# Designing a minibinder against YbeY

The target is endoribonuclease YbeY from a Eubacteriaceae bacterium.

Target sequence: MMKIQINIHNQTKLDVPKEYEKLFQQCAETVFADSEECYEIGLNIVEEEEIQRLNRDYRKVDKVTDVLSFFLNDEDMAEQDGYIYLGDVILCAKQAQRQAKDYGHSLQREMMYLFVHALLHLKGYDHMQEAEKAQMRKEEEKVMKSIGLERI

Starting minibinder: MSEEEKRVKRNRLRFFILSLPKEEAIEAIKNLDDYLKENYPELTEEERKEIVERLRRFIEDGEYKVYSSDDDEEFRRYYYGQ

Predicted structure:
Amino acid sequence: MMKIQINIHNQTKLDVPKEYEKLFQQCAETVFADSEECYEIGLNIVEEEEIQRLNRDYRKVDKVTDVLSFFLNDEDMAEQDGYIYLGDVILCAKQAQRQAKDYGHSLQREMMYLFVHALLHLKGYDHMQEAEKAQMRKEEEKVMKSIGLERI
Amino acid sequence: MSEEEKRVKRNRLRFFILSLPKEEAIEAIKNLDDYLKENYPELTEEERKEIVERLRRFIEDGEYKVYSSDDDEEFRRYYYGQ
């Protein structure tokens, strides 16, 4: 039925408004609108210490970052309800807050932009190639426009 | 238990395993079936085996790719116009 199921798990003291949850789902539905499969993605909103540990443990970079995406490459192991678990997005709310302030836009815009970037990696985009970077930027803008948070 | 509720529990378990330091996560997977029996008694043996195998492939066999926005220096310049 639905192309994408987002399971949100907030491990921070920051309240995540219902509007944010709707926007996360809208972003995911837009990114995966052309997909032939139904996917499940975990969205984990975490503190700085947790994302730093994940970055260190899985990328060997001992620094706070804003978003990580873990792609599991396990498309042929559908759950009994037909959903394929695609991976996890790890989003650091506090880092997103700092970046929103530094760049002069809302936390909402910052978190959705970071989430869309992470989703495109889960969809298979790899920013190591120049042509893919350009296409990722176009897709990011398309999704942001679809939720009314486009670049001005 | 509905399939949706089972999926939510599996998702939370996956996050719990990721919340451990990687060396501890590897060790935890060795004992995961016993942990599931004790803490998730509603799961069948088949469900536990699938959970364990999926997490083992991810953590021990390294069947994952991980991406960071920090690996894409152009990402912020493009979006923020700076």
């Amino acid at each position: 039925m639905m192309k994408i199921q987002i399971n949100i798990h907030n491990q921070t003291k920051l309240d995540v408004p219902k509007e944010y949850e709707k926007l996360f789902q809208q972003c995911a539905e837009t990114v995966f609108a052309d997909s032939e499969e139904c996917y499940e993605i975990g969205l984990n909103i975490v503190e700085e210490e947790e994302i730093q540990r994940l970055n260190r443990d899985y990328r060997k970079v001992d620094k706070v970052t804003d978003v990580l995406s873990f792609f599991l490459n396990d498309e042929d192991m559908a759950e009994q309800d037909g959903y394929i678990y695609l991976g996890d997005v790890i989003l650091c709310a506090k880092q997103a807050q700092r970046q929103a302030k530094d760049y002069g836009h809302s936390l909402q815009r910052e978190m959705m932009y970071l989430f869309v970037h992470a989703l495109l990696h889960l969809k298979g985009y790899d920013h190591m190639q120049e042509a893919e970077k350009a296409q990722m930027r176009k897709e990011e803008e398309k999704v942001m426009k679809s939720i009314g948070l486009e670049r001005i | 238990m509905s399939e949706e509720e089972k999926r939510v529990k599996r998702n939370r378990l996956r996050f719990f395993i990721l919340s451990l330091p990687k060396e501890e996560a590897i060790e935890a997977i060795k004992n995961l079936d016993d942990y599931l029996k004790e803490n998730y008694p509603e799961l069948t043996e088949e469900e536990r085996k699938e959970i364990v195998e999926r997490l083992r492939r991810f953590i021990e066999d390294g069947e994952y790719k991980v991406y960071s926005s920090d690996d894409d220096e152009e990402f912020r310049r493009y979006y923020y116009g700076q």

All structures and binding outcomes here are computed predictions, not measurements.

## Trial 1: R57L/R76Y

R57L/R76Y comes out behind the starting design in the prediction. Binder R57, in helix 3, only grazes target D74 and M77, whereas R76, in helix 4, forms a salt bridge with target D66 and a hydrogen bond to Q99. Tyrosine cannot supply that charge, a plausible cost, but the mutant has no reliable placement to inspect.

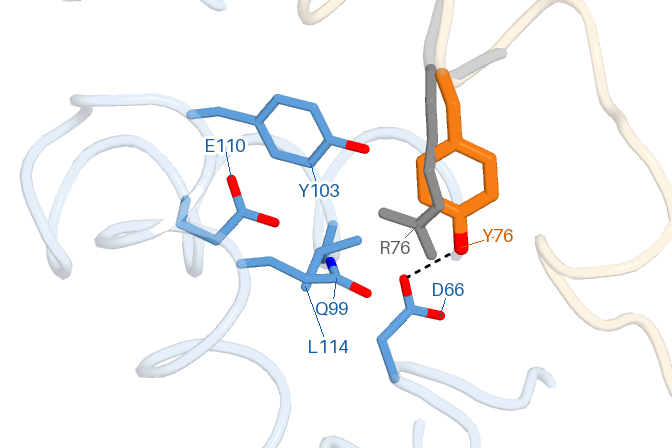
R76Y near target D66 and Q99, with the old side chain gray, the new one orange and target residues blue. Only one of the repeated predictions is pictured each time, with dashes for its possible hydrogen bonds; the text goes by what most predictions agree on, which may be fewer bonds.

## Trial 2: Y67W/Y78R/Y80F

Y67W/Y78R/Y80F is predicted to leave stability about unchanged and is not kept. On the binder's strand, W67 retains the backbone pairing with target S69 and spreads onto F71 and D126. In helix 4, R78 puts a positive charge beside target R137, and F80 lacks the hydroxyl that bonded to E110. Gains and losses may cancel.

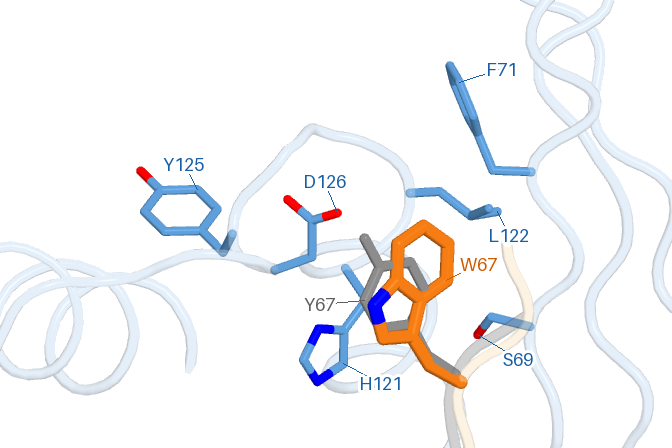
Y67W among target S69, F71, H121 and D126.

## Trial 3: R57K/R76L

R57K/R76L is predicted to destabilize the complex. Lysine preserves the binder's charge at 57, but leucine cannot bridge to target D66, and again the model cannot place the binder with confidence. Suspicion falls on losing R76, although both trials also change R57.

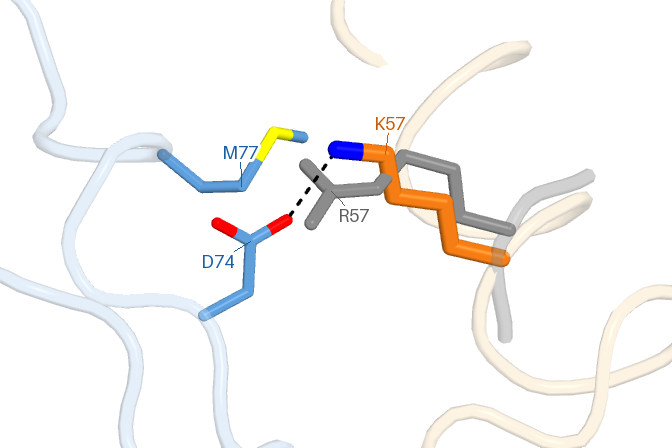
R57K beside target D74 and M77.

## Trial 4: K65L/Y78M

The prediction puts K65L/Y78M behind the starting design. Binder K65 pairs with target F71 through its backbone, and Y78 rests against target R137. The mutant's binding geometry is too uncertain to show which replacement does the harm.

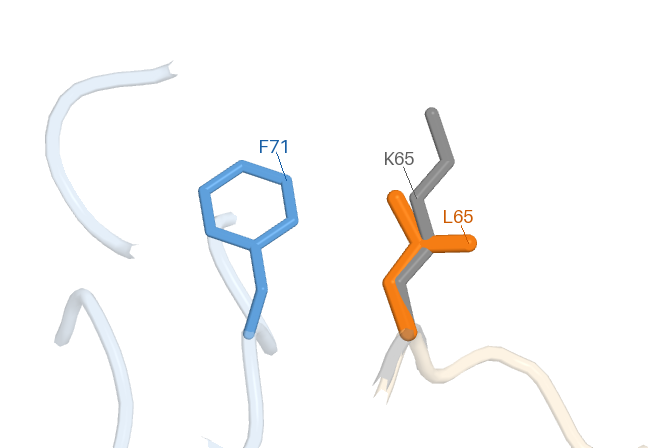
K65L next to target F71.

## Trial 5: E50D/K65Q/Y79N

E50D/K65Q/Y79N comes out ahead in the prediction and becomes the best design so far. Binder Q65 keeps the pairing with target F71, and D50, in helix 3, still sits near an acid, now target D76.

The larger change is in helix 4. Binder Y79 reached target R109 and M144, while the compact N79 hydrogen-bonds to Y113 and R151. Its binder neighbor Y78 also gains a hydrogen bond to target E141. The helix may seat better, though no mutation is tested alone.

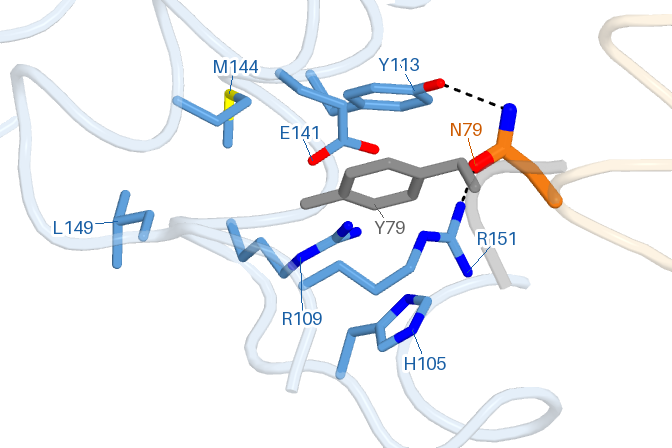
Y79N among target R109, Y113, M144 and R151.

## Trial 6: D70E

D70E comes out level with the best design so far in the prediction and is set aside. The longer acid, in the loop after the binder's strand, loses the hydrogen bond to target T65 and lies near D66. That bond seems to contribute little.

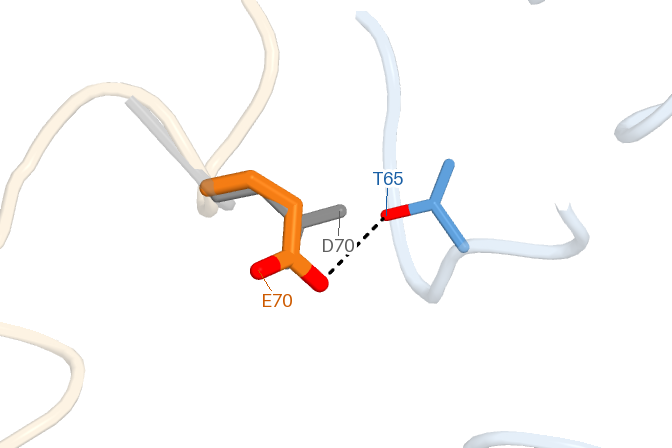
D70E beside target T65.

## Trial 7: E3G/D72E

E3G/D72E is predicted to make the complex less stable. Binder G3 removes a like-charge contact with target D81, but glycine may also loosen helix 1. In the loop before helix 4, E72 hydrogen-bonds to target H117 and H121 and gives up D72's salt bridge with R137. The charge is the same, so its placement may be what matters.

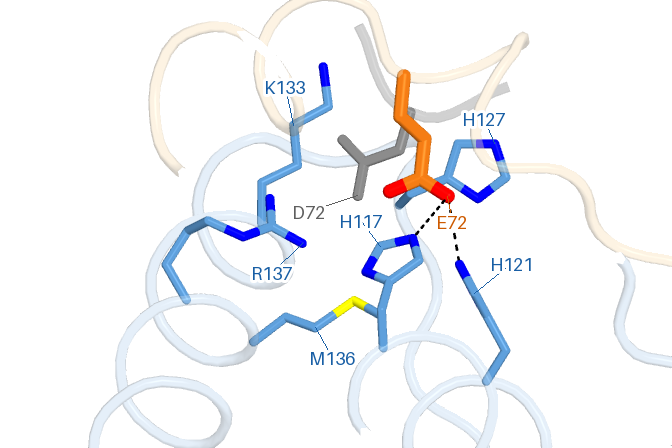
D72E among target H117, H121, H127 and R137.

## Trial 8: P21A/D72S

P21A/D72S falls behind in the prediction. Binder loop position 21 stays at the fringe of target R53 and D57. The neutral S72 loses the salt bridge to target R137, and binder F75 loses its contact with that arginine too. Both replacements of D72 thus share a lost bridge, a likely cause, though each comes with another mutation.

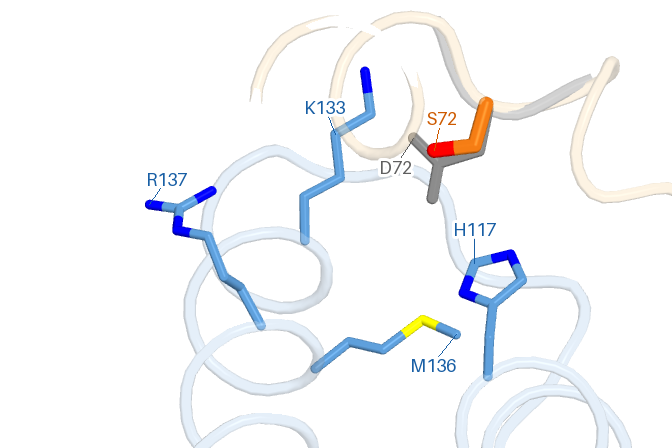
D72S near target H117 and R137.

## Trial 9: V8A/E74P/Y78R

With V8A/E74P/Y78R, the complex is predicted to be destabilized. Binder position 8 remains marginal, but P74 and R78 make no lasting contacts where E74 and Y78 both engaged target R137. Binder D72 also loses its bridge to R137, and F75 comes away from target Y113 and L114. Y78R appeared in trial 2 without a net penalty, so proline may be disturbing helix 4, though the surrounding sequence differs.

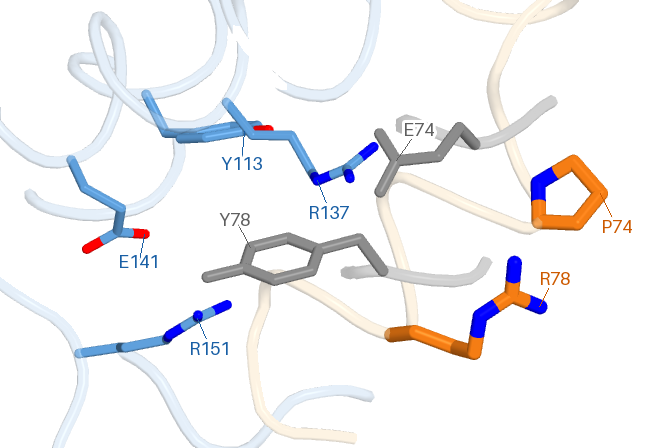
Y78R and E74P near target Y113, R137, E141 and R151.

## Trial 10: F58M/Q65N

F58M/Q65N makes little predicted difference and is not retained. In binder helix 3, methionine covers target F70 and L72 as phenylalanine did, so this greasy patch apparently does not require a ring. Binder N65 preserves the backbone pairing with target F71.

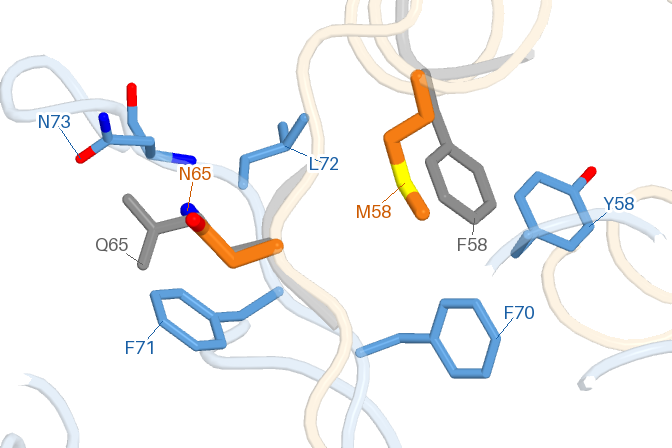
Q65N and F58M near target F70, F71 and L72.

## Trial 11: N11F/Y67E/E74L

The prediction has N11F/Y67E/E74L roughly even with the best design so far, which stands. In binder helix 1, F11 trades a hydrogen bond to target Y85 for broad contact with the strands around H9 and N44. Binder E67 keeps its backbone pairing, while L74 still touches target R137 but cannot form a salt bridge. The extra packing may offset the polar losses.

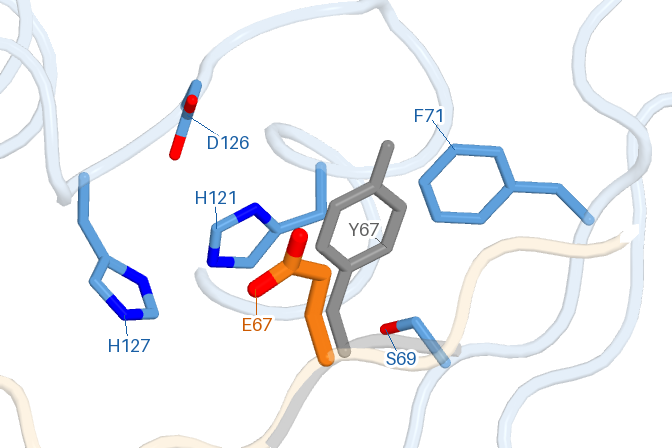
Y67E near target S69, F71, H121 and D126.

## Trial 12: L18M

L18M is predicted to stabilize the complex and is carried forward. This position, late in binder helix 1, keeps its backbone hydrogen bond to target R53, while the side chain moves from target L54 and Y58 to F70. Binder R14 also gains a salt bridge with target D88. The mutation earns the credit on its own, perhaps because flexible methionine reaches the aromatic surface more easily than branched leucine.

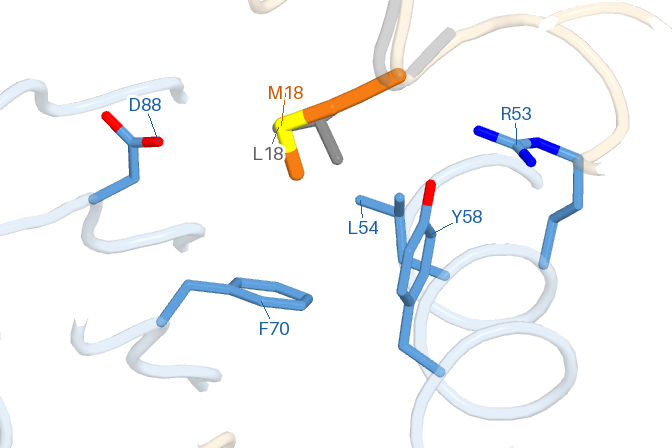
L18M among target R53, L54, Y58 and F70.

## Trial 13: N79E

N79E comes out behind the best design so far in the prediction. Binder E79 keeps the hydrogen bond to target Y113 and forms salt bridges with R109 and R151, so the contacts do not explain the loss. Stripping water from a carboxylate may cost more than those bridges return.

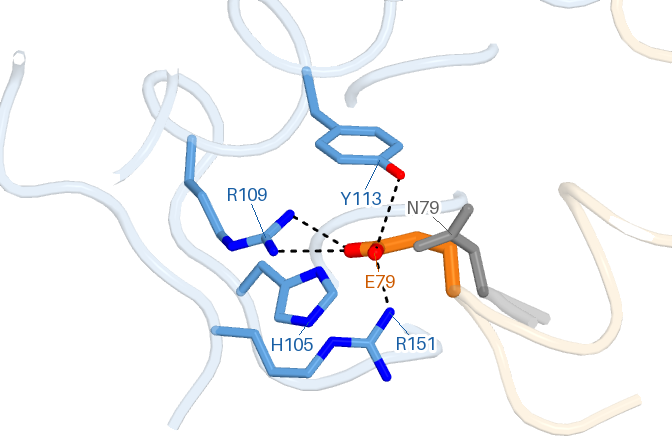
N79E near target R109, Y113 and R151.

## Trial 14: R14F/I59E

Predicted stability hardly moves with R14F/I59E, and the pair is dropped. In binder helix 1, F14 exchanges polar bonds to target Y85 and D88 for nonpolar contact with L72 and Y85. In helix 3, E59 adds a hydrogen bond to target Y58. These may be roughly equal trades.

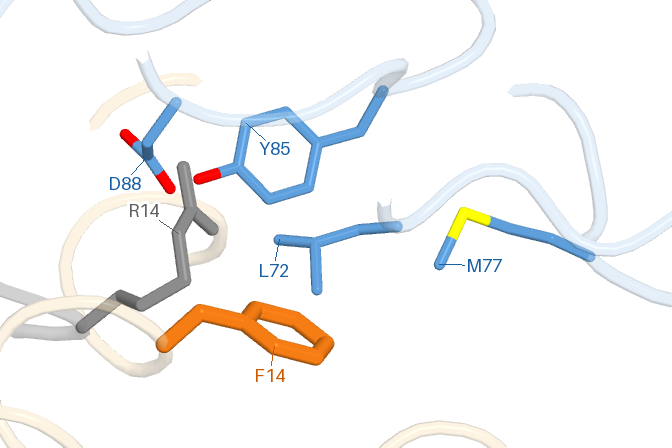
R14F among target L72, Y85 and D88.

## Trial 15: S19V/F58W

S19V/F58W ties, more or less, in the prediction and is not adopted. Binder position 19 bonds to target R53 through its backbone, which valine does as well as serine. Binder W58 still covers target F70 and L72 but no longer Y58, so the larger ring brings no evident benefit.

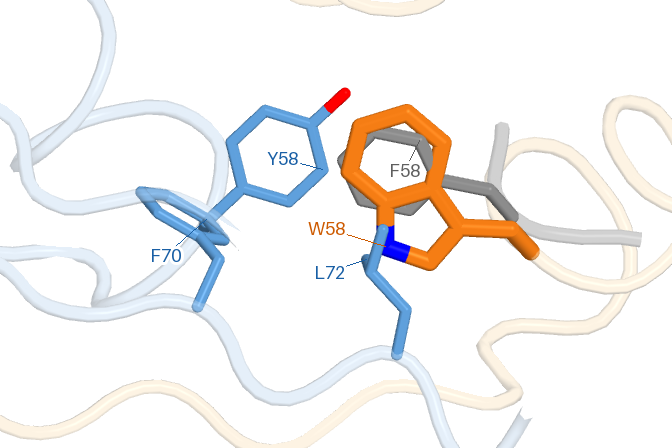
F58W near target Y58, F70 and L72.

## Trial 16: V8D/Y67R

V8D/Y67R moves ahead in the prediction and becomes the best design so far. Binder D8, like the valine, only brushes target N7. Binder R67 keeps the strand pairing with target S69 and adds a salt bridge to D126, which tyrosine, tryptophan and glutamate cannot make. That is the likelier source of the gain, though V8D is not separated from it.

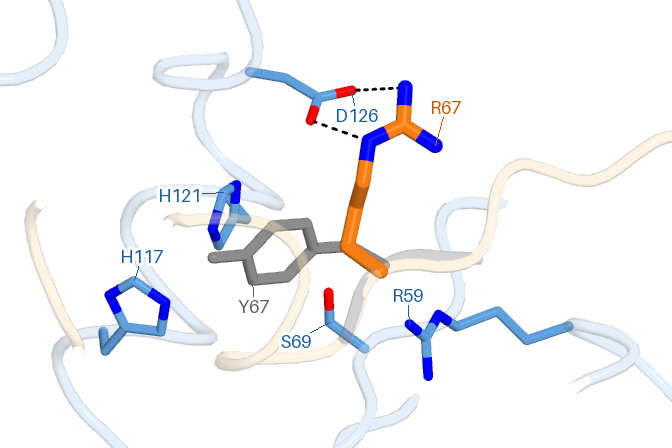
Y67R near target S69, H121 and D126.

## Trial 17: L43F/D50R

L43F/D50R is predicted to stabilize the complex by a large margin, and both mutations are kept. Binder loop position 43 has no persistent target contact before or after. In helix 3, D50 had none either, but R50 lies against target M77 and forms a salt bridge with E79.

A long, positive side chain suits this acidic target loop, where the earlier glutamate and aspartate both met like charges. Charge reversal is the natural explanation, although F43 could help through the binder's fold.

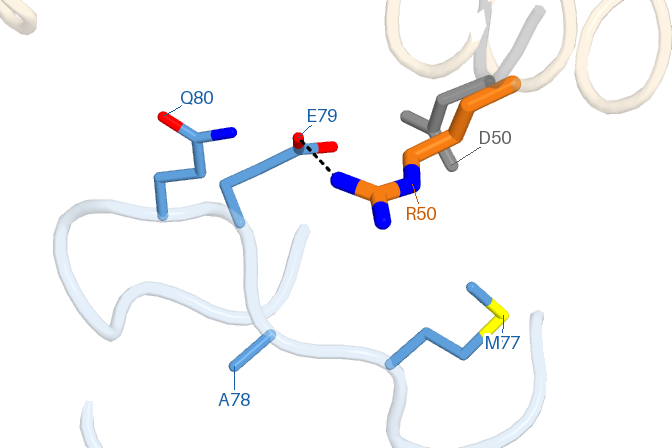
D50R beside target M77, A78, E79 and Q80.

## The final design

The design from trial 17 is the best overall, far ahead of the start in the prediction and with a confidently modelled interface. It carries V8D/L18M/L43F/E50R/K65Q/Y67R/Y79N.

Final sequence: MSEEEKRDKRNRLRFFIMSLPKEEAIEAIKNLDDYLKENYPEFTEEERKRIVERLRRFIEDGEYQVRSSDDDEEFRRYNYGQ

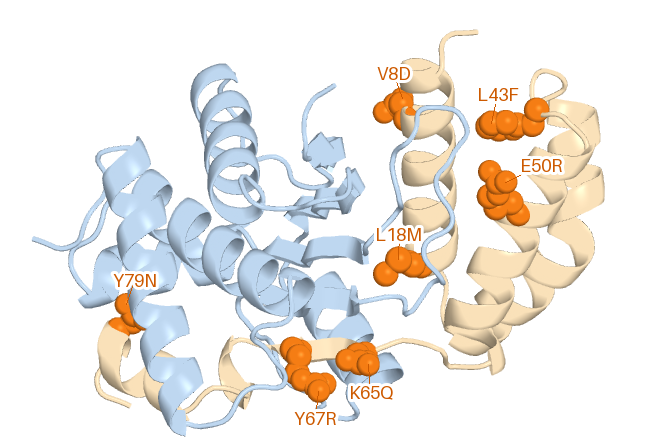
The final complex, with the target pale blue, the binder pale orange and side chains that differ from the start as orange spheres.

## What this target wants from a binder

The predictions favor a binder strand that pairs with target S69 and F71 through the backbone at positions 67 and 65. Glutamine or asparagine serves at 65. Arginine is favored at 67, although its bridge to target D126 is not evident in the final model.

The hydrophobic patch around target F70 and L72 favors methionine at binder 18 and accepts phenylalanine, methionine or tryptophan at 58. Binder F15 covers the target's strands near H9 and N44, and F75 sits against Y113, L114 and H117.

Charge preferences are local. Binder R50, R54 and R57 meet the target's acidic loop at D74 and E79, R7 and R10 meet D81 and E40, and R76 meets D66. Target R137 instead favors a short acid at binder 72, with E74 and Y78 alongside. At binder 79, neutral asparagine is preferred to glutamate.

The predictions argue against acids at binder 50, replacing D72 or R76, and proline at 74, though all of these were tested alongside other mutations. Extra bulk or extra salt bridges alone do not guarantee better predicted binding.